How does a small helical protein grip a surface made largely of loops? The site on this target, a metal-sulfur cluster assembly factor from Bacteroidota, mixes greasy side chains with charged ones and with backbone groups able to form hydrogen bonds. A binder has to cover the greasy parts without stranding polar groups away from water.

The target sequence is: MNIKTNSNEKCNYALQDLYHVDDPEIGLNIVDLGLLYEMYFDEVDNKLMCIMTLTTQFCPMGDAITTDTRASLAKSFPDWEVTVNLTFDPAWNFSMISPEGRTFLGR

The starting minibinder, our first lead, is: SEAEGLAILDELADRIERALERGADSEEFERLFKEFMQAAMGIARRFGFTDPELFRRYMALVRRASLLRLRFLRRKAEAQ

Folding the sequences together gives this model.
Amino acid sequence: MNIKTNSNEKCNYALQDLYHVDDPEIGLNIVDLGLLYEMYFDEVDNKLMCIMTLTTQFCPMGDAITTDTRASLAKSFPDWEVTVNLTFDPAWNFSMISPEGRTFLGR
Amino acid sequence: SEAEGLAILDELADRIERALERGADSEEFERLFKEFMQAAMGIARRFGFTDPELFRRYMALVRRASLLRLRFLRRKAEAQ
Repeated sequence: MNIKTNSNEKCNYALQDLYHVDDPEIGLNIVDLGLLYEMYFDEVDNKLMCIMTLTTQFCPMGDAITTDTRASLAKSFPDWEVTVNLTFDPAWNFSMISPEGRTFLGR
Repeated sequence: SEAEGLAILDELADRIERALERGADSEEFERLFKEFMQAAMGIARRFGFTDPELFRRYMALVRRASLLRLRFLRRKAEAQ
């Protein structure tokens, strides 16, 4: 699954730490789950906007996941203003899980 | 009580698992999953889970239901 971004370089850098951010309801990291839709990098104002989703809108741990995502991005870009926006459009679906993620979940 | 809430989630997770085993359609499966998750959200709001062991039990039930749903979605994708 491809993340929409205006900087592949910065996006790939951000992903390194985001692989350590888990969805605790599933036990798989948010990158392999395909939860990251967009990352926009405003280098003029040092602002990072991340648009992401959850596997369901009925997620009790949704605030924890978005908080952990913001913390990971703030670690990677410590002088930047980081905003994480949650969306359910498009709705997440199983095809968004990476091949590695599907192997981890055990078929 | 927290224990009663966990027992409710346990029964709802059992219903989800039985529906998966029976080959329930998407409408029935997603309704049961939604019922589970709405109950889980209400229980978390009401109790807060200051006891780490109760919170661990709560999260194990949520994970069980979530993984059951992923198994359902995987089977549905493979049937197409």

All structures and outcomes here are a model's predictions, and none comes from an experiment. Each design edits the current lead and is compared with it.

## Design 1

What happens when Lys34Met/Arg63Asn removes positive charge from the binder's second and third helices? The design is predicted to bind far worse. In the lead, Lys34 rests against the target's Phe58, while Arg63 lies along the target's Glu25 and hydrogen-bonds to the Pro24 backbone. Asparagine may be too short to do this, but the model cannot place the variant reliably.

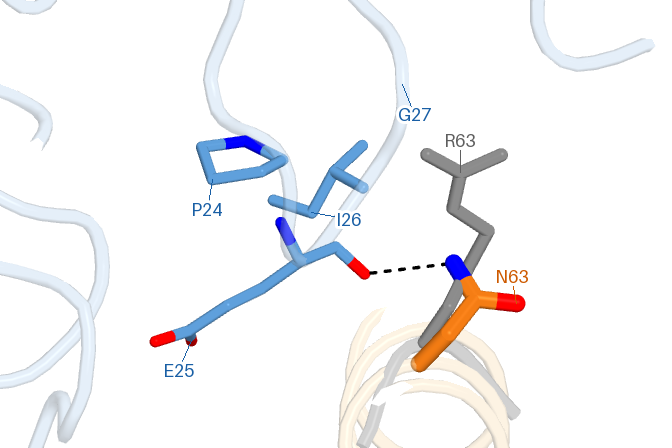
Arg63Asn near the target's Pro24, Glu25 and Ile26, with the old side chain gray, the new one orange and target residues blue. Throughout, dashed lines are the polar contacts of just the one model drawn; a bond that most other predictions lack is treated as absent in the text.

## Design 2

Can lysine serve at two third-helix positions, as in Arg63Lys/Leu70Lys? By the model, binding becomes far less likely, and the docking is uncertain. Lysine keeps the charge of Arg63 but lacks its flat hydrogen-bonding head. Leu70 normally nestles among the target's Ile26, Trp92 and Leu105, where a charge is probably costly to bury.

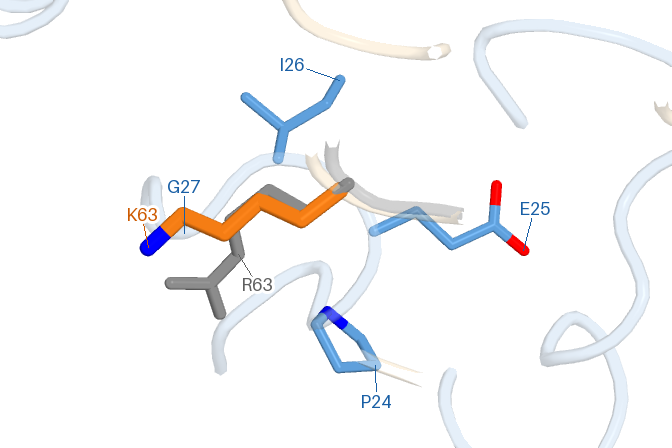
Arg63Lys, laid onto the lead's pose, beside the target's Pro24, Glu25 and Ile26.

## Design 3

How does Phe33Gln/Val62Ile fare, losing a ring and adding a carbon? It is predicted to bind far worse, with no dependable pose. The lead's Phe33 leans on the target's Thr56, and its Val62 on Glu25. Polar glutamine may replace the ring poorly, or isoleucine may crowd the loop.

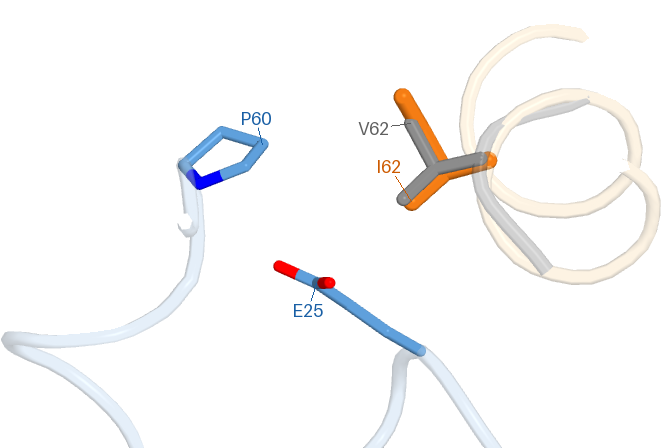
Val62Ile with the target's Glu25 and Pro60.

## Design 4

What comes of Met37Arg/Tyr58Met, an edit in each interface helix? This design is far less likely to bind, by the model, which settles on no clear arrangement. The binder's Met37 covers the target's Phe58 and Pro60, whereas its Tyr58 only grazes Pro60. Putting a charge against those nonpolar rings is a plausible cause.

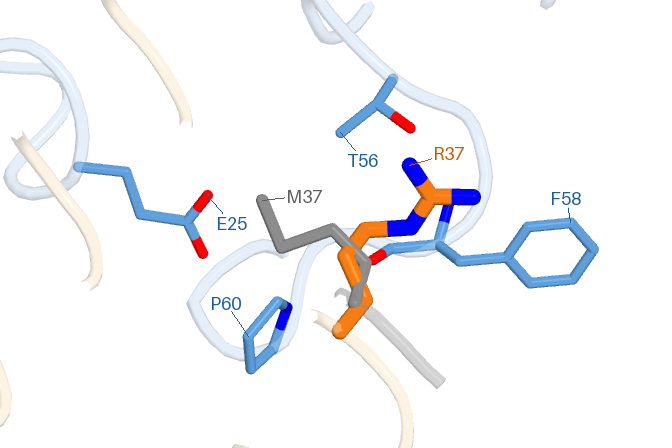
Met37Arg among the target's Glu25, Thr56, Phe58 and Pro60.

## Design 5

Do the modest changes of Ser66Thr/Leu70Val matter? Predicted binding is far worse, and the complex is poorly defined. The lead's Ser66 sits against the target's Glu25. Both new residues branch close to the backbone, which helices tend to disfavor, and valine may fall short of the greasy patch that Leu70 reaches.

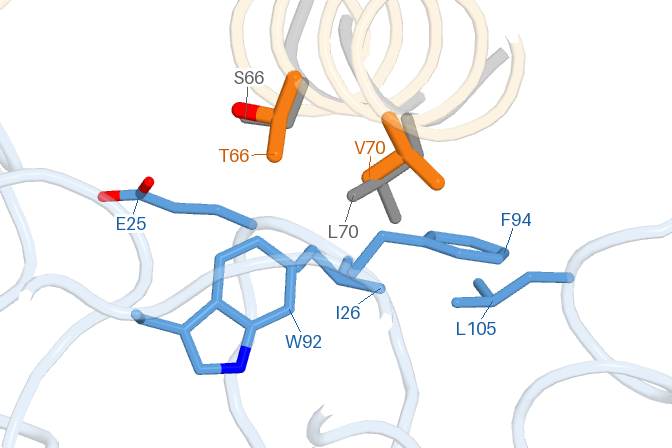
Leu70Val and Ser66Thr with the target's Glu25, Ile26, Trp92, Phe94 and Leu105.

## Design 6

What does Tyr58Glu/Ser66Gly/Arg69His do along the third helix? It leaves the design far less likely to bind, by the model, and without a trustworthy pose. The lead's Arg69 hydrogen-bonds to the backbone of the target's Thr55, a distance histidine may not span. Glycine could also loosen the helix, and glutamate brings charge near the target's Pro60.

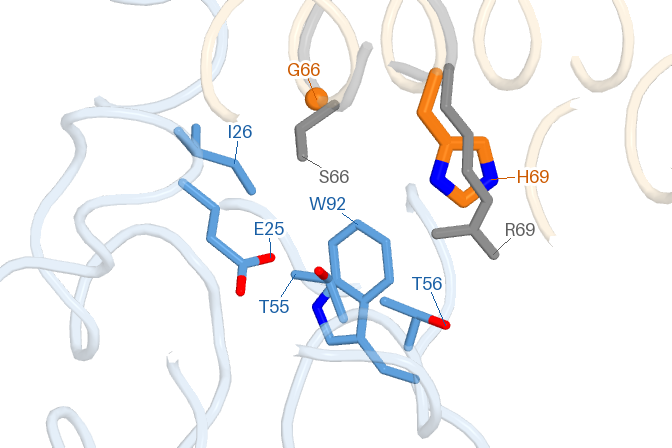
Ser66Gly and Arg69His, laid onto the lead's pose, near the target's Glu25, Thr55 and Thr56.

## Design 7

Can three leucines be exchanged at once, through Leu67Tyr/Leu70Val/Leu73Gln? The variant is predicted to bind far worse. In the lead, these leucines form a nonpolar stripe running from the target's Ile26, under Leu67, to its Phe94, under Leu73. The edits plausibly spoil that fit, though the variant's position is too uncertain to show how.

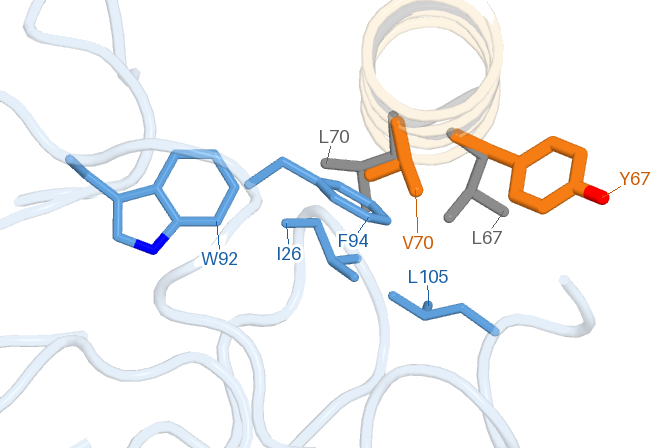
Leu70Val and Leu67Tyr, laid onto the lead's pose, with the target's Ile26, Trp92, Phe94 and Leu105.

## Design 8

And what of Phe55Tyr/Arg69Leu/Leu73Phe, which trades a charge for hydrocarbon and enlarges two side chains? By the model it is far less likely to bind, with no convincing placement. Leucine cannot make the hydrogen bond from Arg69 to the target's Thr55. The added bulk may also matter, since the binder's Leu73 already meets the target's Phe94 and its Phe55 brushes Met61.

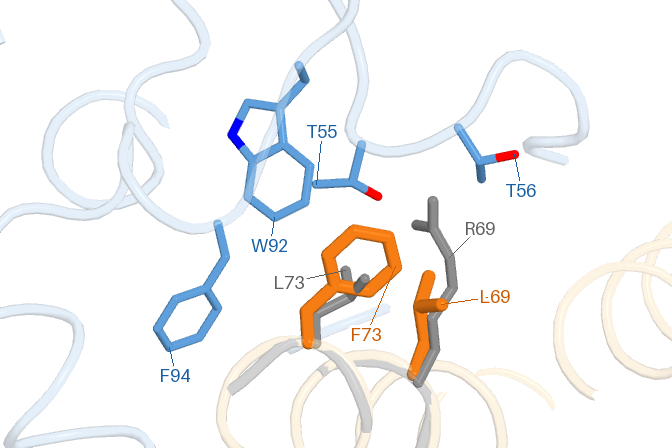
Leu73Phe and Arg69Leu, laid onto the lead's pose, near the target's Thr55, Trp92 and Phe94.

## Design 9

Where does Gln38His/Leu67Phe/Ala77Ser, with its two new rings, take the binder? It is predicted to bind worse. His38 lies against the target's Phe58, which glutamine only skimmed, and Phe67 keeps the target's Ile26 while adding Leu105. Ser77, like alanine, hardly reaches the target's Phe94. These added contacts do not explain the decline.

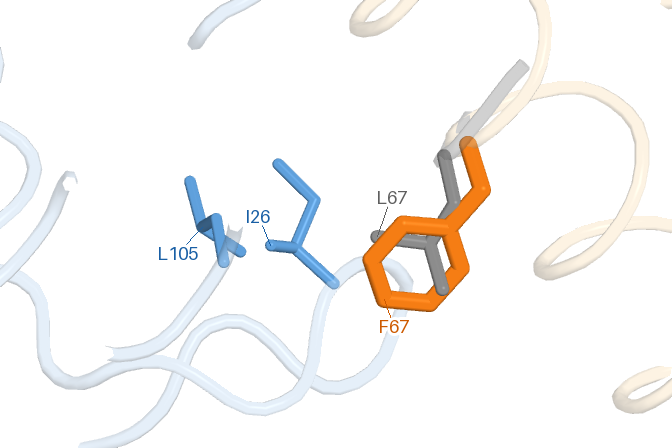
Leu67Phe between the target's Ile26 and Leu105.

## Design 10

What follows from placing aromatics toward both ends of the third helix, with Tyr58Trp/Arg74Phe? This design is predicted to bind better and becomes the current lead. Trp58 covers the target's Pro60 and Met61, where tyrosine only grazed the proline. Phe74 gives up arginine's hydrogen bond to the backbone of the target's Arg107, but still lies against Phe94 and Arg107 and adds Arg102.

The binder's Ala77 now meets the target's Phe94, and its Glu78 forms a salt bridge with Arg107. Removing a positive charge beside the target's arginines may help, although the two edits cannot be separated.

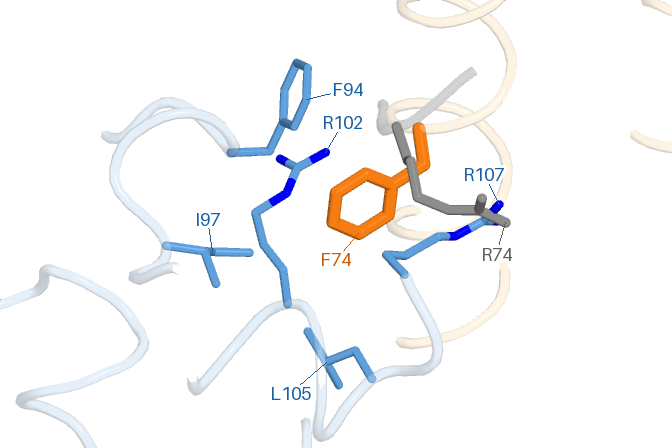
Arg74Phe among the target's Phe94, Arg102, Leu105 and Arg107.

## Design 11

What if Ala44Leu/Phe74Ala/Ala77Glu takes that new phenylalanine away while adding a leucine and an acid? The design is more likely to bind, by the model, and takes over as the current lead, with Trp58 retained. Glu77 keeps touching the target's Phe94 and forms salt bridges with Arg102 and Arg107. Little Ala74 loses Arg102 but still meets Phe94 and Arg107, so a ring appears unnecessary here.

Leu44 newly brushes the target's Pro60. The binder's Phe55 settles onto the target's Met61, while its Met59 leaves Glu25. Charge pairing is an attractive explanation for the gain, but no edit is isolated.

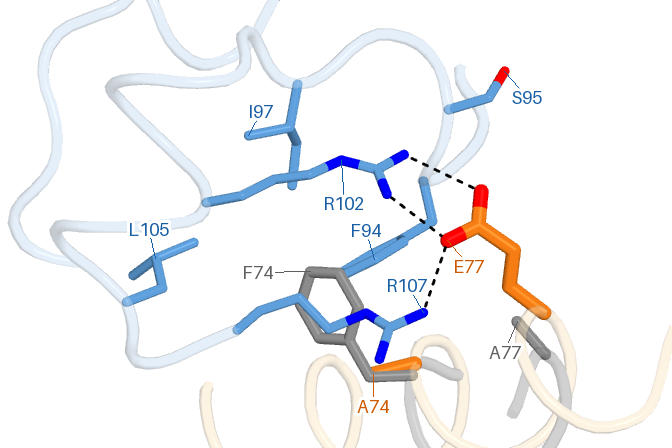
Phe74Ala and Ala77Glu with the target's Phe94, Arg102, Leu105 and Arg107.

## Design 12

How does the new lead respond to Gln38Asn/Ser66Thr/Ala74Lys? Its predicted binding gets far worse. Asn38 remains marginal at the target's Phe58, and Thr66 gains a hydrogen bond to Glu25 and contact with Ile26. Lys74 touches the same residues as alanine, but the binder's Glu77 slips off the target's Phe94. Restoring positive charge near the target's arginines may be responsible, though Thr66 also appears in an earlier loss.

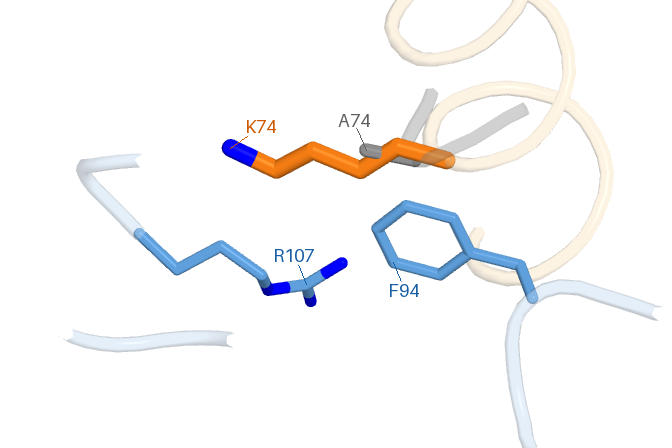
Ala74Lys beside the target's Phe94 and Arg107.

## Design 13

What is the effect of Lys34Ser/Ala40Val/Arg63Met, which removes two charges? The result is far less likely to bind, by the model. In the current lead, Arg63 hydrogen-bonds to the backbone of the target's Ile26. Met63 loses that residue altogether and keeps only Glu25. Ser34 scarcely reaches the target's Phe58, and the binder's Phe55 and Glu77 lose their packing on Met61 and Phe94. The closer fit of Val40 to the target's Pro60 apparently cannot compensate.

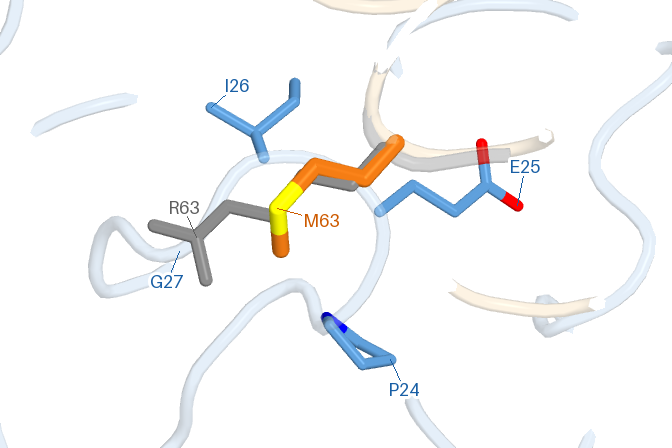
Arg63Met along the target's Pro24, Glu25, Ile26 and Gly27.

## Design 14

With Gln38Leu/Met41Glu/Ser66His, what do an acid and a ring bring? The design is predicted to bind about as well, so the lead stays. Leu38 only skims the target's Phe58, as glutamine did, and Glu41 loses Phe58 while keeping Pro60. His66 hydrogen-bonds to the target's Glu25 and reaches Ile26, which the binder's Leu67 and Leu70 release. The binder's Met59 regains Glu25. Gains and losses may simply cancel.

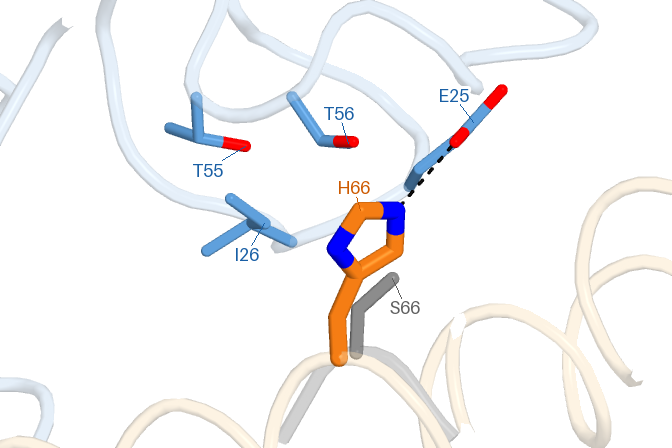
Ser66His near the target's Glu25, Ile26, Thr55 and Thr56.

## Design 15

What happens when Phe33Gln/Leu70Val/Glu78Lys pairs two familiar edits with a charge reversal? Binding is far less likely, by the model. Gln33 drifts off the target's Thr56. Val70 keeps the target's Phe94 but loses Ile26 and Leu105, consistent with its shorter reach. Lys78 forfeits the salt bridge to the target's Arg107, which it probably repels. The binder's Phe55 and Ala74 also lose their hold on Met61 and Arg107.

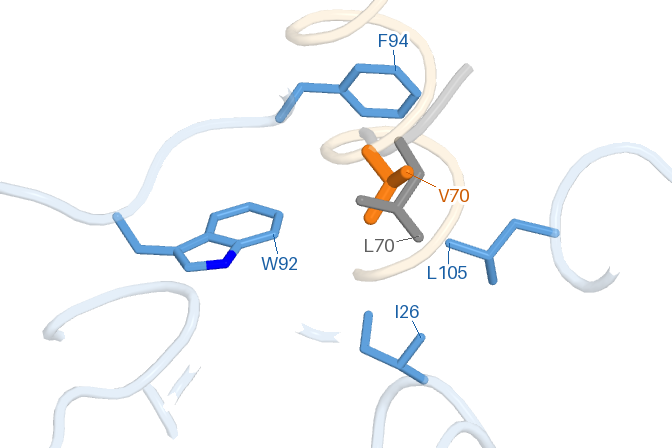
Leu70Val facing the target's Ile26, Trp92, Phe94 and Leu105.

## Design 16

Do the like-for-like swaps of Leu44Ile/Arg69Lys make a difference? The model predicts far worse binding. Ile44 loses leucine's light touch on the target's Pro60. Lys69 only brushes the target's Thr55 and Thr56, and the backbone hydrogen bond is gone. This suggests that arginine's reach and head group matter beyond its charge.

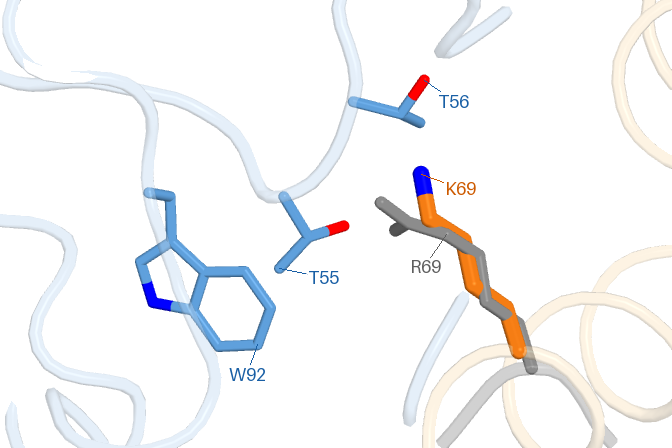
Arg69Lys near the target's Thr55, Thr56 and Trp92.

## Design 17

How does Ser66Asp/Arg69Gln/Glu77Ile, a redistribution of charge on the third helix, turn out? It is far less likely to bind, by the model, and its pose is unreliable. Asp66 would put an acid beside the target's Glu25, Gln69 may not reach the Thr55 backbone, and Ile77 cannot form salt bridges with Arg102 and Arg107. Any of these could contribute.

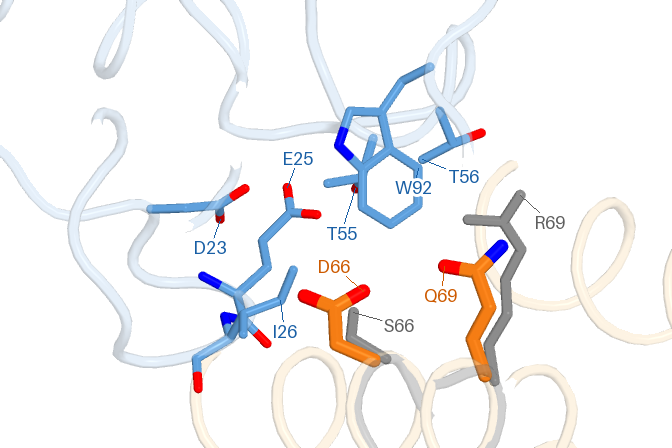
Ser66Asp and Arg69Gln, laid onto the lead's pose, near the target's Asp23, Glu25, Thr55 and Thr56.

## Design 18

What does Gln38Leu/Met41Lys/Trp58Tyr do, returning the binder's position 58 to tyrosine? Predicted binding is about the same, and the lead is kept. Leu38 now lies on the target's Phe58, which Lys41 gives up while keeping Pro60. Tyr58 loses the target's Met61 and only grazes Pro60. The binder's Phe55 also leaves Met61, its Ala74 leaves the target's Arg107, and its Glu78 loses the salt bridge. Leu38 may compensate, or these contacts may be individually dispensable.

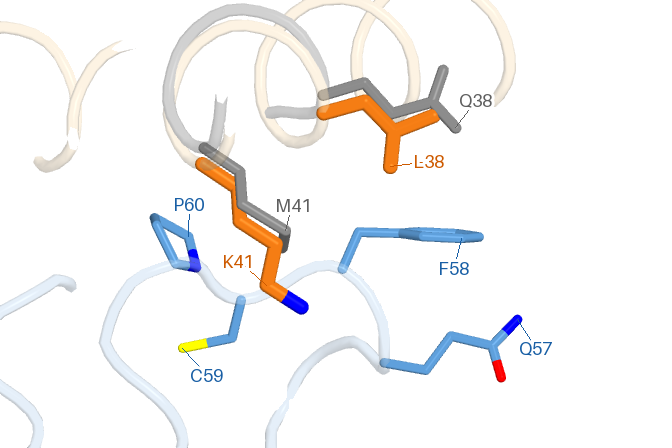
Met41Lys and Gln38Leu beside the target's Gln57, Phe58, Cys59 and Pro60.

## What the target asks for

The best design overall is design 11, carrying Ala44Leu/Tyr58Trp/Arg74Ala/Ala77Glu relative to the start. It is predicted to bind far better than the starting minibinder, and the model is confident about its interface.

Its sequence is: SEAEGLAILDELADRIERALERGADSEEFERLFKEFMQAAMGILRRFGFTDPELFRRWMALVRRASLLRLRFLARKEEAQ

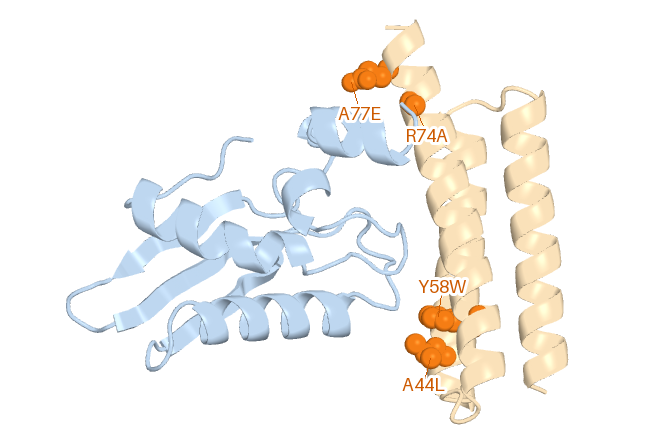
The final complex, with the target pale blue, the binder pale orange and the side chains that differ from the start as orange spheres.

Because edits always come in groups, the lessons for single positions are inferences. The predictions favor a nonpolar stripe of binder Leu67, Leu70 and Leu73 across the target's Ile26, Leu105 and Phe94. They also favor arginines at binder positions 63 and 69, which hydrogen-bond to the target's loop backbone. Every design replacing either arginine, even with lysine, is predicted to bind far worse.

Facing the target's Arg102 and Arg107, the predictions favor glutamates at binder positions 77 and 78, with an uncharged residue at 74. At the other end, the binder's Phe33, Lys34 and Met37 cover the target's Thr56, Phe58 and Pro60 and seem best kept. Tryptophan at binder position 58 fits over Pro60 and Met61 but appears optional, and position 41 accepts either charge in designs that also carry Leu38.

The changes to avoid, by these predictions, are shortening or charging binder position 70, placing positive charge opposite the target's arginines, and putting threonine, glycine or aspartate at binder position 66.